# Designing a minibinder for a RapZ C-terminal domain-containing protein

The target is a RapZ C-terminal domain-containing protein from Hyphomicrobiales.

Target sequence: MIRLVSFGRKHPQPERRPDRIVDCRSLPNPHREPRLRPLTGLDSAVQTYVARSRGFTRIAEHVVATVTDGDEVAFACYGGRHRSVAVAELVADRLRGKGFDVAVEHLDLGC

Starting binder: SALALLARAKSPRDKRFYFYQSANEILVQPEGAEDLLREALRLAQDVPSVSMFRSIERFYREMGMDALAEVTREAIREMEQ

Predicted starting complex, target first:
């Protein structure tokens, strides 16, 4: 099983150290779009915005191409509500499409 | 810096972790990152990690270093044997 975790850097770090942390702060911030601001990375509109963002494909494909079963990968942005959540969900979908068993946890989604 | 932390890392798990921090910097800003990548790869080359070697091979391919990518792929095959 692969574990994917999202968090926000403005919050306490996760207790368990992941095998890697993917920094999502370089991606365009959905918070700048008024219609996306009240949403989260679980919403399809936010995921579409993130998936079309410059840099998303490079980051997502790198994880999908390199992760092995048993790995834990954390995704971080500042707030932990939009970018890291969306990237984690989109990467999970791709890994499940390749036949991996994937668990996803969003640590800071309700903030 | 991630590279400085990688240089001081003692365990394979720590070397892999700090390698991925360096790799993330390259993914975000690939321009001028060739020397950073070469040094990160040199510091982590003794780590027996399939996931890390897949990352190394992928970076070599992206940079047009196909001979080094092929050597890395052979090392992966030997690990998976």
């Amino acid at each position: 099983m692969i574990r994917l975790v999202s968090f926000g850097r403005k919050h306490p770090q996760p207790e368990r150290r992941p095998d890697r942390i993917v920094d999502c702060r370089s991606l365009p911030n959905p918070h700048r779009e008024p219609r996306l601001r009240p949403l989260t990375g679980l919403d399809s509109a936010v995921q579409t915005y993130v998936a079309r963002s410059r840099g998303f494909t490079r980051i997502a494909e790198h994880v999908v191409a390199t992760v092995t079963d048993g790995d834990e990968v954390a995704f971080a942005c500042y707030g932990g509500r939009h970018r890291s959540v969306a990237v984690a969900e989109l990467v999970a979908d791709r890994l499940r499409g390749k036949g991996f068993d994937v668990a996803v946890e969003h640590l800071d989604l309700g903030c | 810096s991630a590279l400085a932390l990688l240089a001081r890392a003692k365990s394979p798990r720590d070397k892999r972790f700090y390698f991925y921090q360096s790799a993330n910097e390259i993914l975000v800003q690939p321009e001028g990152a060739e020397d950073l990548l070469r040094e990160a790869l040199r510091l982590a080359q003794d780590v027996p990690s399939v996931s890390m070697f897949r990352s190394i091979e992928r970076f070599y391919r992206e940079m047009g270093m196909d001979a080094l990518a092929e050597v890395t792929r052979e090392a992966i095959r030997e690990m998976e044997q």

Every structure here is predicted, and every verdict on binding is computed from those structures rather than measured.

## Design 1

Problem: Is p.Arg13Trp/p.Pro30Asp, in the binder's helix 2 and the following loop, likely to harm binding?

Solution: Yes, the predicted harm is large. In the starting binder, Arg13 hydrogen-bonds to the backbone of target Arg17, despite their like charges, and Pro30 grazes target Arg58. The variant has no reliable pose, so neither the bulky ring nor the new acid can be singled out. The starting binder remains the working design.

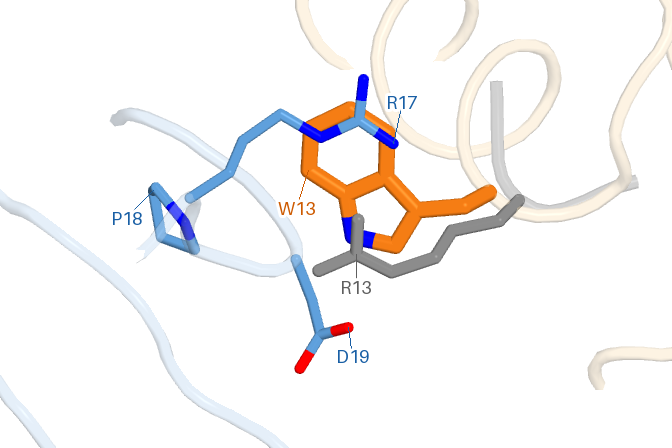
p.Arg13Trp, overlaid on the earlier pose near target Arg17, Pro18 and Asp19, with the old side chain gray, the new one orange and target residues blue. Throughout, dashed lines are the polar contacts of just the one model drawn; the text goes by what most predictions agree on, which may be fewer bonds.

## Design 2

Problem: With p.Phe17Asn/p.Arg58Lys, in helices 2 and 4, is the binder predicted to become less sticky?

Solution: Yes, much less sticky in the model. Binder Phe17 packs against target Arg17, Arg20 and Ile21, whereas the small, polar asparagine reaches only Asp19. Binder Arg58 lies against target Glu61, His62 and Ala65, forming a salt bridge with Glu61; lysine keeps the charge but makes no lasting contact. The pose shifts, and either loss could be responsible. Both mutations are dropped.

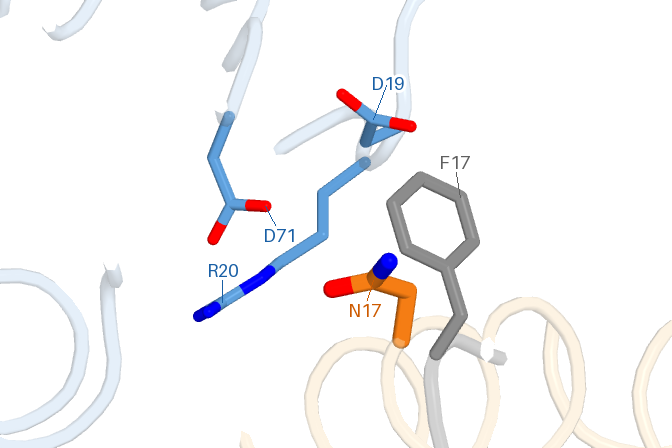
p.Phe17Asn near target Asp19, Arg20 and Asp71, with the old binder overlaid on the new pose.

## Design 3

Problem: Characterise the predicted effect on binding of p.Phe17Trp/p.Asn24His, both in helix 2.

Solution: Strongly unfavourable: predicted binding suffers. Binder Phe17 rests on target Arg17, Arg20 and Ile21, and Asn24 hydrogen-bonds to the backbone of target Asp23. Both replacements are bulkier and may crowd this edge of the target, but no dependable pose emerges to confirm that. The working design stands.

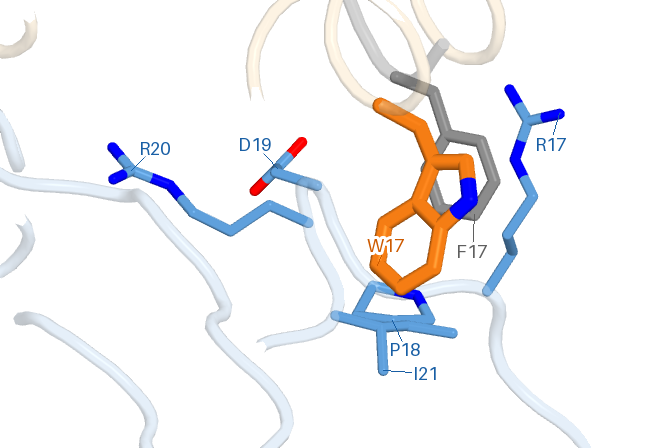
p.Phe17Trp, overlaid on the earlier pose beside target Arg17 through Ile21.

## Design 4

Problem: State how p.Arg54Val, in helix 4, alters the predicted interaction with the target.

Solution: The predicted interaction is enhanced. Binder Arg54 packs against target Thr66 and hydrogen-bonds to the backbone of Val67; valine keeps only the packing. Binder Tyr20 and Ser55 now pack against target His62, although Tyr20 loses its hydrogen bond to target Arg20 and some other packing disappears. The shorter side chain may let the binder settle better against the target helix. This becomes the working design.

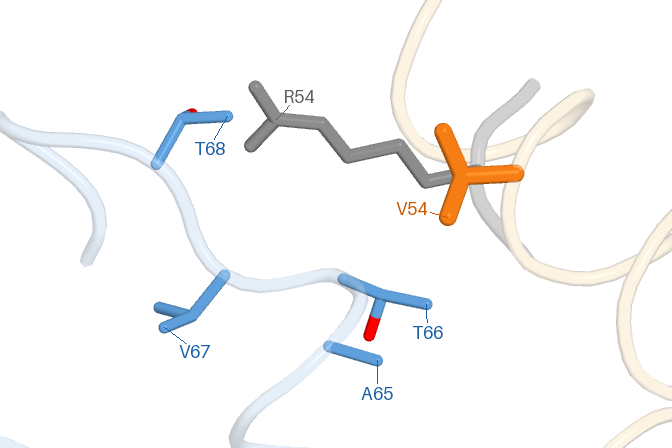
p.Arg54Val beside target Ala65, Thr66, Val67 and Thr68.

## Design 5

Problem: Is p.Ser55Thr, in helix 4, likely to harm binding?

Solution: Yes, a large loss is predicted. Binder Ser55 both packs against and hydrogen-bonds to target His62. Threonine keeps the packing but not the bond, and binder Tyr20 also loses contact with His62. The added methyl may turn the hydroxyl away without supplying enough packing in return. Serine stays.

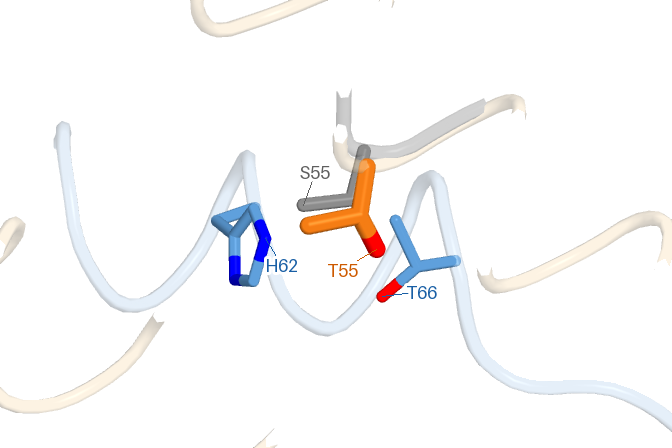
p.Ser55Thr beside target His62 and Thr66.

## Design 6

Problem: Does p.Val54Arg/p.Ser55Ile, at adjacent positions in helix 4, make the binder less sticky in the model?

Solution: Yes, the binder is predicted to be far less sticky. Arg54 regains its hydrogen bond to the backbone of target Val67, while Ile55 packs against target His62 and Thr66 but cannot make serine's hydrogen bond. New bonds form elsewhere, yet binder Tyr20 leaves target His62 and Val28 leaves target Ser26. Since the pair undoes a helpful mutation, isoleucine cannot be judged separately. Neither is kept.

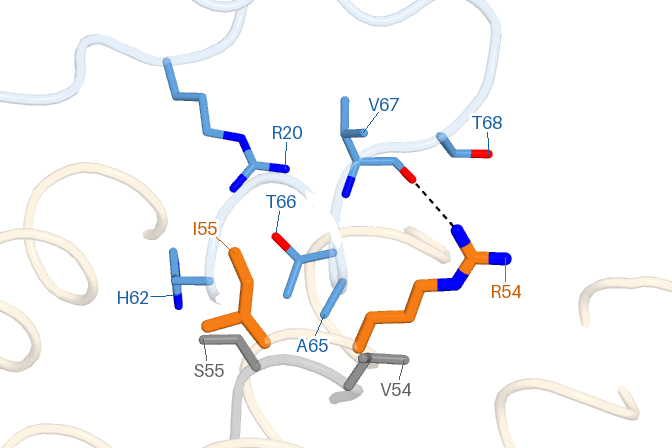
p.Val54Arg/p.Ser55Ile near target Arg20, His62 and Ala65 through Thr68.

## Design 7

Problem: Characterise the predicted effect of p.Phe17Ala/p.Phe59Trp, in helices 2 and 4.

Solution: Very unfavourable: modelled binding suffers, and no credible pose remains. In the working design, Phe17 covers target Arg17 through Ile21 and Phe59 leans on target His62. Alanine removes a broad packing surface, while tryptophan needs extra room; either could unseat the binder. Both phenylalanines stay.

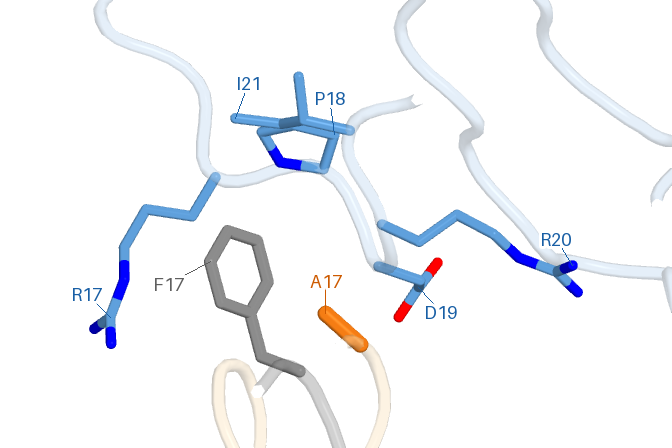
p.Phe17Ala beside target Arg17 through Ile21.

## Design 8

Problem: State how p.Ala23Leu/p.Ser55Ile, in helices 2 and 4, alters the predicted interaction.

Solution: The modelled interaction is enhanced. Binder Ala23 hardly reaches target His62, but leucine packs against it. Ile55 trades serine's contacts with His62 for packing on target Ala65. Binder Met52 now meets target Thr66, and Gln21 engages target Ile21, though binder Arg58 loses its salt bridge to Glu61. Better nonpolar coverage of the target helix plausibly outweighs the lost polar bonds. Credit belongs to the pair, which joins Val54 in the working design.

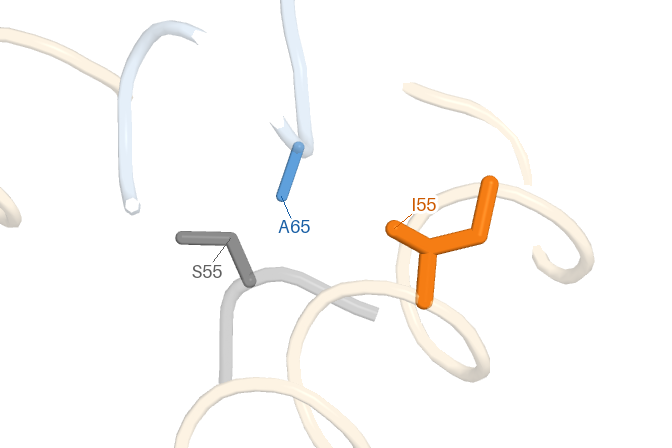
p.Ser55Ile beside target Ala65, with the old binder overlaid on the new pose.

## Design 9

Problem: Is p.Gln21Glu/p.Tyr60Leu, in helices 2 and 4, likely to harm binding?

Solution: Yes, severe harm is predicted. Binder Gln21 packs against target Ile21 and hydrogen-bonds to its backbone. Glutamate, lacking the amide's donor group, keeps the packing but swaps that bond for a salt bridge with target Arg9. The pose shifts, and binder Leu23 loses target His62, so the new charge pair may draw the binder out of position. Position 60 makes no lasting contact either way but could act through the fold. Both mutations are dropped.

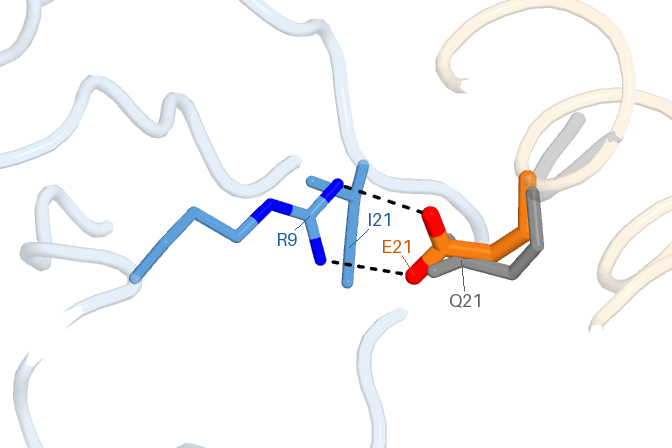
p.Gln21Glu near target Arg9 and Ile21, with the old binder overlaid on the new pose.

## Design 10

Problem: With p.Gln21Ile/p.Leu23Ile, both in helix 2, is the binder expected to become less sticky?

Solution: Yes, far less sticky by prediction, with no trustworthy pose. Isoleucine cannot reproduce the hydrogen bond from binder Gln21 to the backbone of target Ile21. It also branches closer to the backbone than leucine, which could spoil Leu23's fit against target His62. The working design is unchanged.

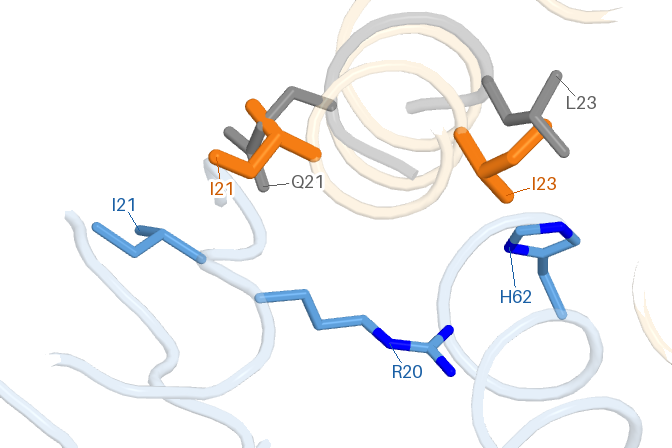
p.Gln21Ile/p.Leu23Ile, overlaid on the earlier pose near target Arg20, Ile21 and His62.

## Design 11

Problem: Characterise the predicted effect of p.Phe17Trp/p.Ile55Leu, in helices 2 and 4.

Solution: Highly unfavourable: computed binding suffers. Binder Phe17 packs along target Pro18 through Ile21, and Ile55 touches target Ala65. The replacements remain hydrophobic, yet the model cannot place the binder reliably. As in design 3, tryptophan may be too large, but again it is not tested alone. Neither mutation is kept.

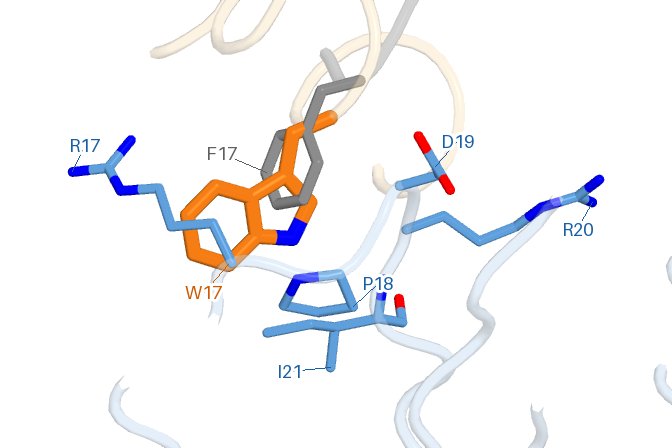
p.Phe17Trp beside target Arg17 through Ile21.

## Design 12

Problem: State how p.Val28Ser/p.Ile56His, in helices 2 and 4, alters the predicted interaction.

Solution: The predicted interaction is greatly diminished. Binder Val28 packs against target Ser26, a contact serine loses. Ile56 only brushes target Thr66, whereas histidine packs against it and hydrogen-bonds to target His62. However, binder Ile55 comes away from target Ala65. The new bond seems not to repay the lost nonpolar contacts, and both mutations are dropped.

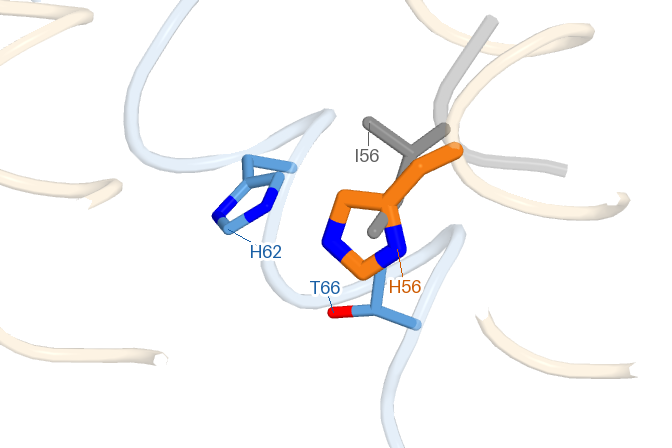
p.Ile56His beside target His62 and Thr66.

## Design 13

Problem: Is p.Val54Arg, in helix 4 of the current working design, likely to harm binding?

Solution: Yes, the expected harm is large. By now, binder Val54 has no persistent target contact. Arginine packs against target Thr66 and hydrogen-bonds to the backbone of Val67, but the binder adopts a different pose. Together with design 4, this suggests that arginine earns its contacts at the expense of the overall fit. Valine stays.

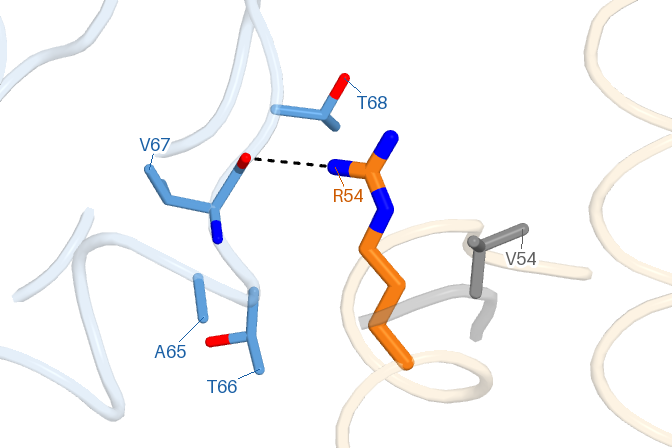
p.Val54Arg near target Ala65 through Thr68, with the old binder overlaid on the new pose.

## Design 14

Problem: Does p.Leu5Ala, in helix 1, make the binder less sticky in the model?

Solution: No, it is predicted to be about equally sticky. Neither leucine nor alanine here makes lasting contact with the target, and alanine suits a helix well. With no clear gain, the working design keeps Leu5.

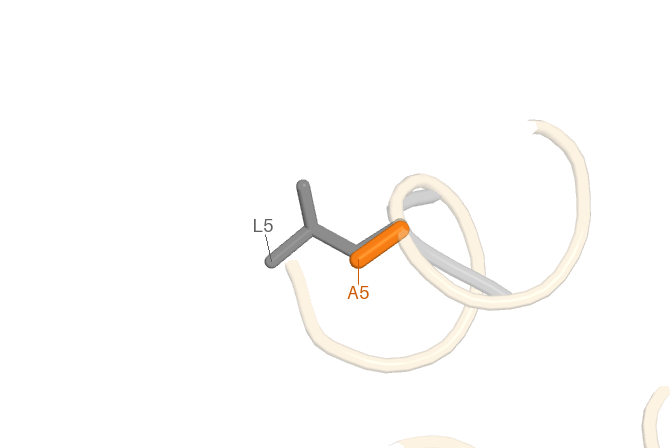
p.Leu5Ala, with no target residue near enough to draw.

## Design 15

Problem: Characterise the predicted effect of p.Phe59Gln, in helix 4.

Solution: Strongly unfavourable: predicted binding suffers. Binder Phe59 packs against target Arg58, Glu61 and His62. Glutamine hydrogen-bonds to Glu61 and touches Glu61 and Ala65, but gives up Arg58 and His62; binder Met63 also loses target Glu61. This lone mutation suggests that a flat, nonpolar ring suits these side chains better than a polar partner does. Phe59 stays.

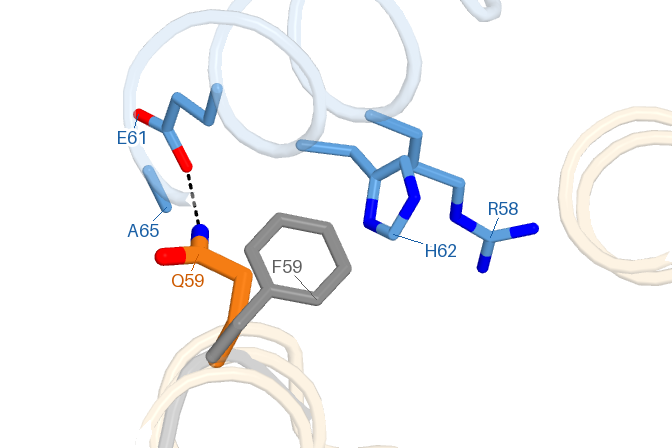
p.Phe59Gln beside target Arg58, Glu61, His62 and Ala65.

## Design 16

Problem: State how p.Gln21Phe/p.Ile56Leu, in helices 2 and 4, alters the predicted interaction.

Solution: The modelled interaction is sharply diminished, leaving no reliable pose. Phenylalanine adds bulk and cannot make binder Gln21's hydrogen bond to the backbone of target Ile21. Binder Ile56 only skims target Thr66, so position 21 is the likelier cause, though this is unproven. Both mutations are dropped.

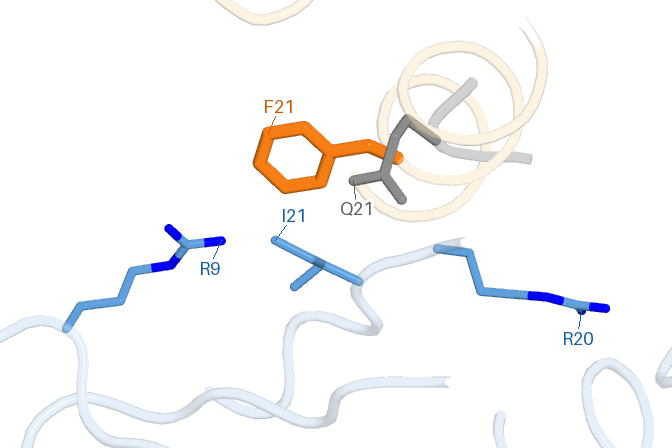
p.Gln21Phe near target Arg9, Arg20 and Ile21.

## Design 17

Problem: Is p.Leu5Ala/p.Asp46Lys, in helix 1 and a loop, likely to harm binding?

Solution: No, it is predicted to be beneficial. Neither position makes lasting target contact before or after, although the backbone of binder Val28 gains a hydrogen bond to target Arg58. Because p.Leu5Ala alone is about neutral, the gain points to the charge reversal at position 46, alone or with Ala5. The contacts do not reveal how it acts. Both mutations enter the working design.

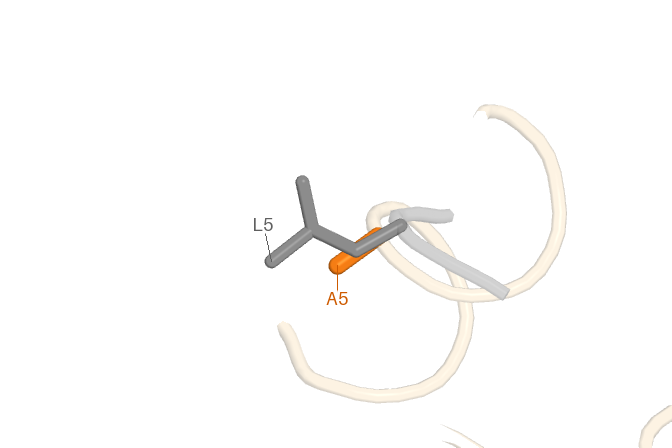
p.Leu5Ala, with no target residue close enough to show.

## Design 18

Problem: With p.Arg13Gln/p.Phe59Glu, in helices 2 and 4, is the binder predicted to become less sticky?

Solution: Yes, much less sticky in the model, which finds no dependable pose. Glutamine removes the like-charge pairing of binder Arg13 with target Arg17, but any benefit is hidden. Glutamate replaces the ring lying against target Arg58, Glu61 and His62, and may repel Glu61. That agrees with design 15, though the two mutations cannot be separated. Neither is kept.

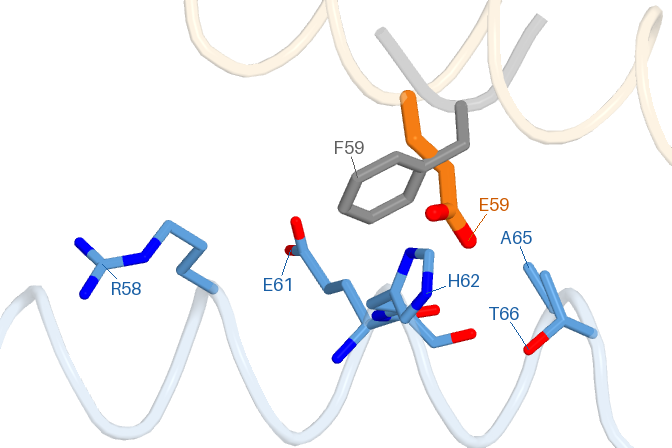
p.Phe59Glu near target Arg58, Glu61, His62, Ala65 and Thr66.

## What the target wants from a binder

The best overall is design 17, carrying p.Leu5Ala/p.Ala23Leu/p.Asp46Lys/p.Arg54Val/p.Ser55Ile. Its interface is modelled with confidence, and its predicted binding is far better than the starting binder's.

Final binder: SALAALARAKSPRDKRFYFYQSLNEILVQPEGAEDLLREALRLAQKVPSVSMFVIIERFYREMGMDALAEVTREAIREMEQ

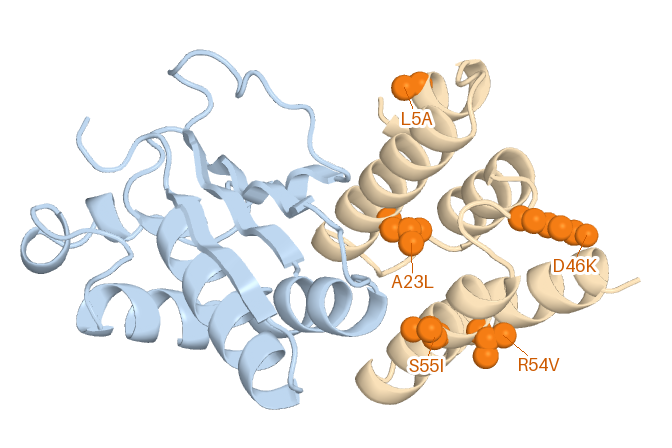
The final complex, with the target pale blue, the binder pale orange and side chains that differ from the start as orange spheres.

The predictions favour nonpolar and aromatic coverage of the target helix from Arg58 to Thr66. Binder Tyr20, Leu23, Leu27 and Phe59 gather around target His62, while Ile55 meets target Ala65 and Met52 meets Thr66. Target Arg58 receives further packing, plus hydrogen bonds to the backbone of binder Leu27 and Val28.

Along the target's loop and strand from Arg17 to Ile21, the predictions favour a mixture. Binder Phe17 supplies a moderately sized aromatic ring, and the neutral amides of Gln21 and Asn24 hydrogen-bond to the backbone of target Ile21. Binder Asp14 pairs with target Arg17, and binder Arg16 with target Asp19 and Asp71. Every replacement of Phe17 or Gln21 fares badly in the model, though always alongside another mutation.

Single mutations argue most clearly against arginine at binder position 54, glutamine at 59 and, in the setting tested, threonine for serine at 55. The predictions favour valine at 54, the Leu23 and Ile55 pair, and Lys46 with Ala5. They give no reason to trade well-fitting packing for an extra hydrogen bond or salt bridge.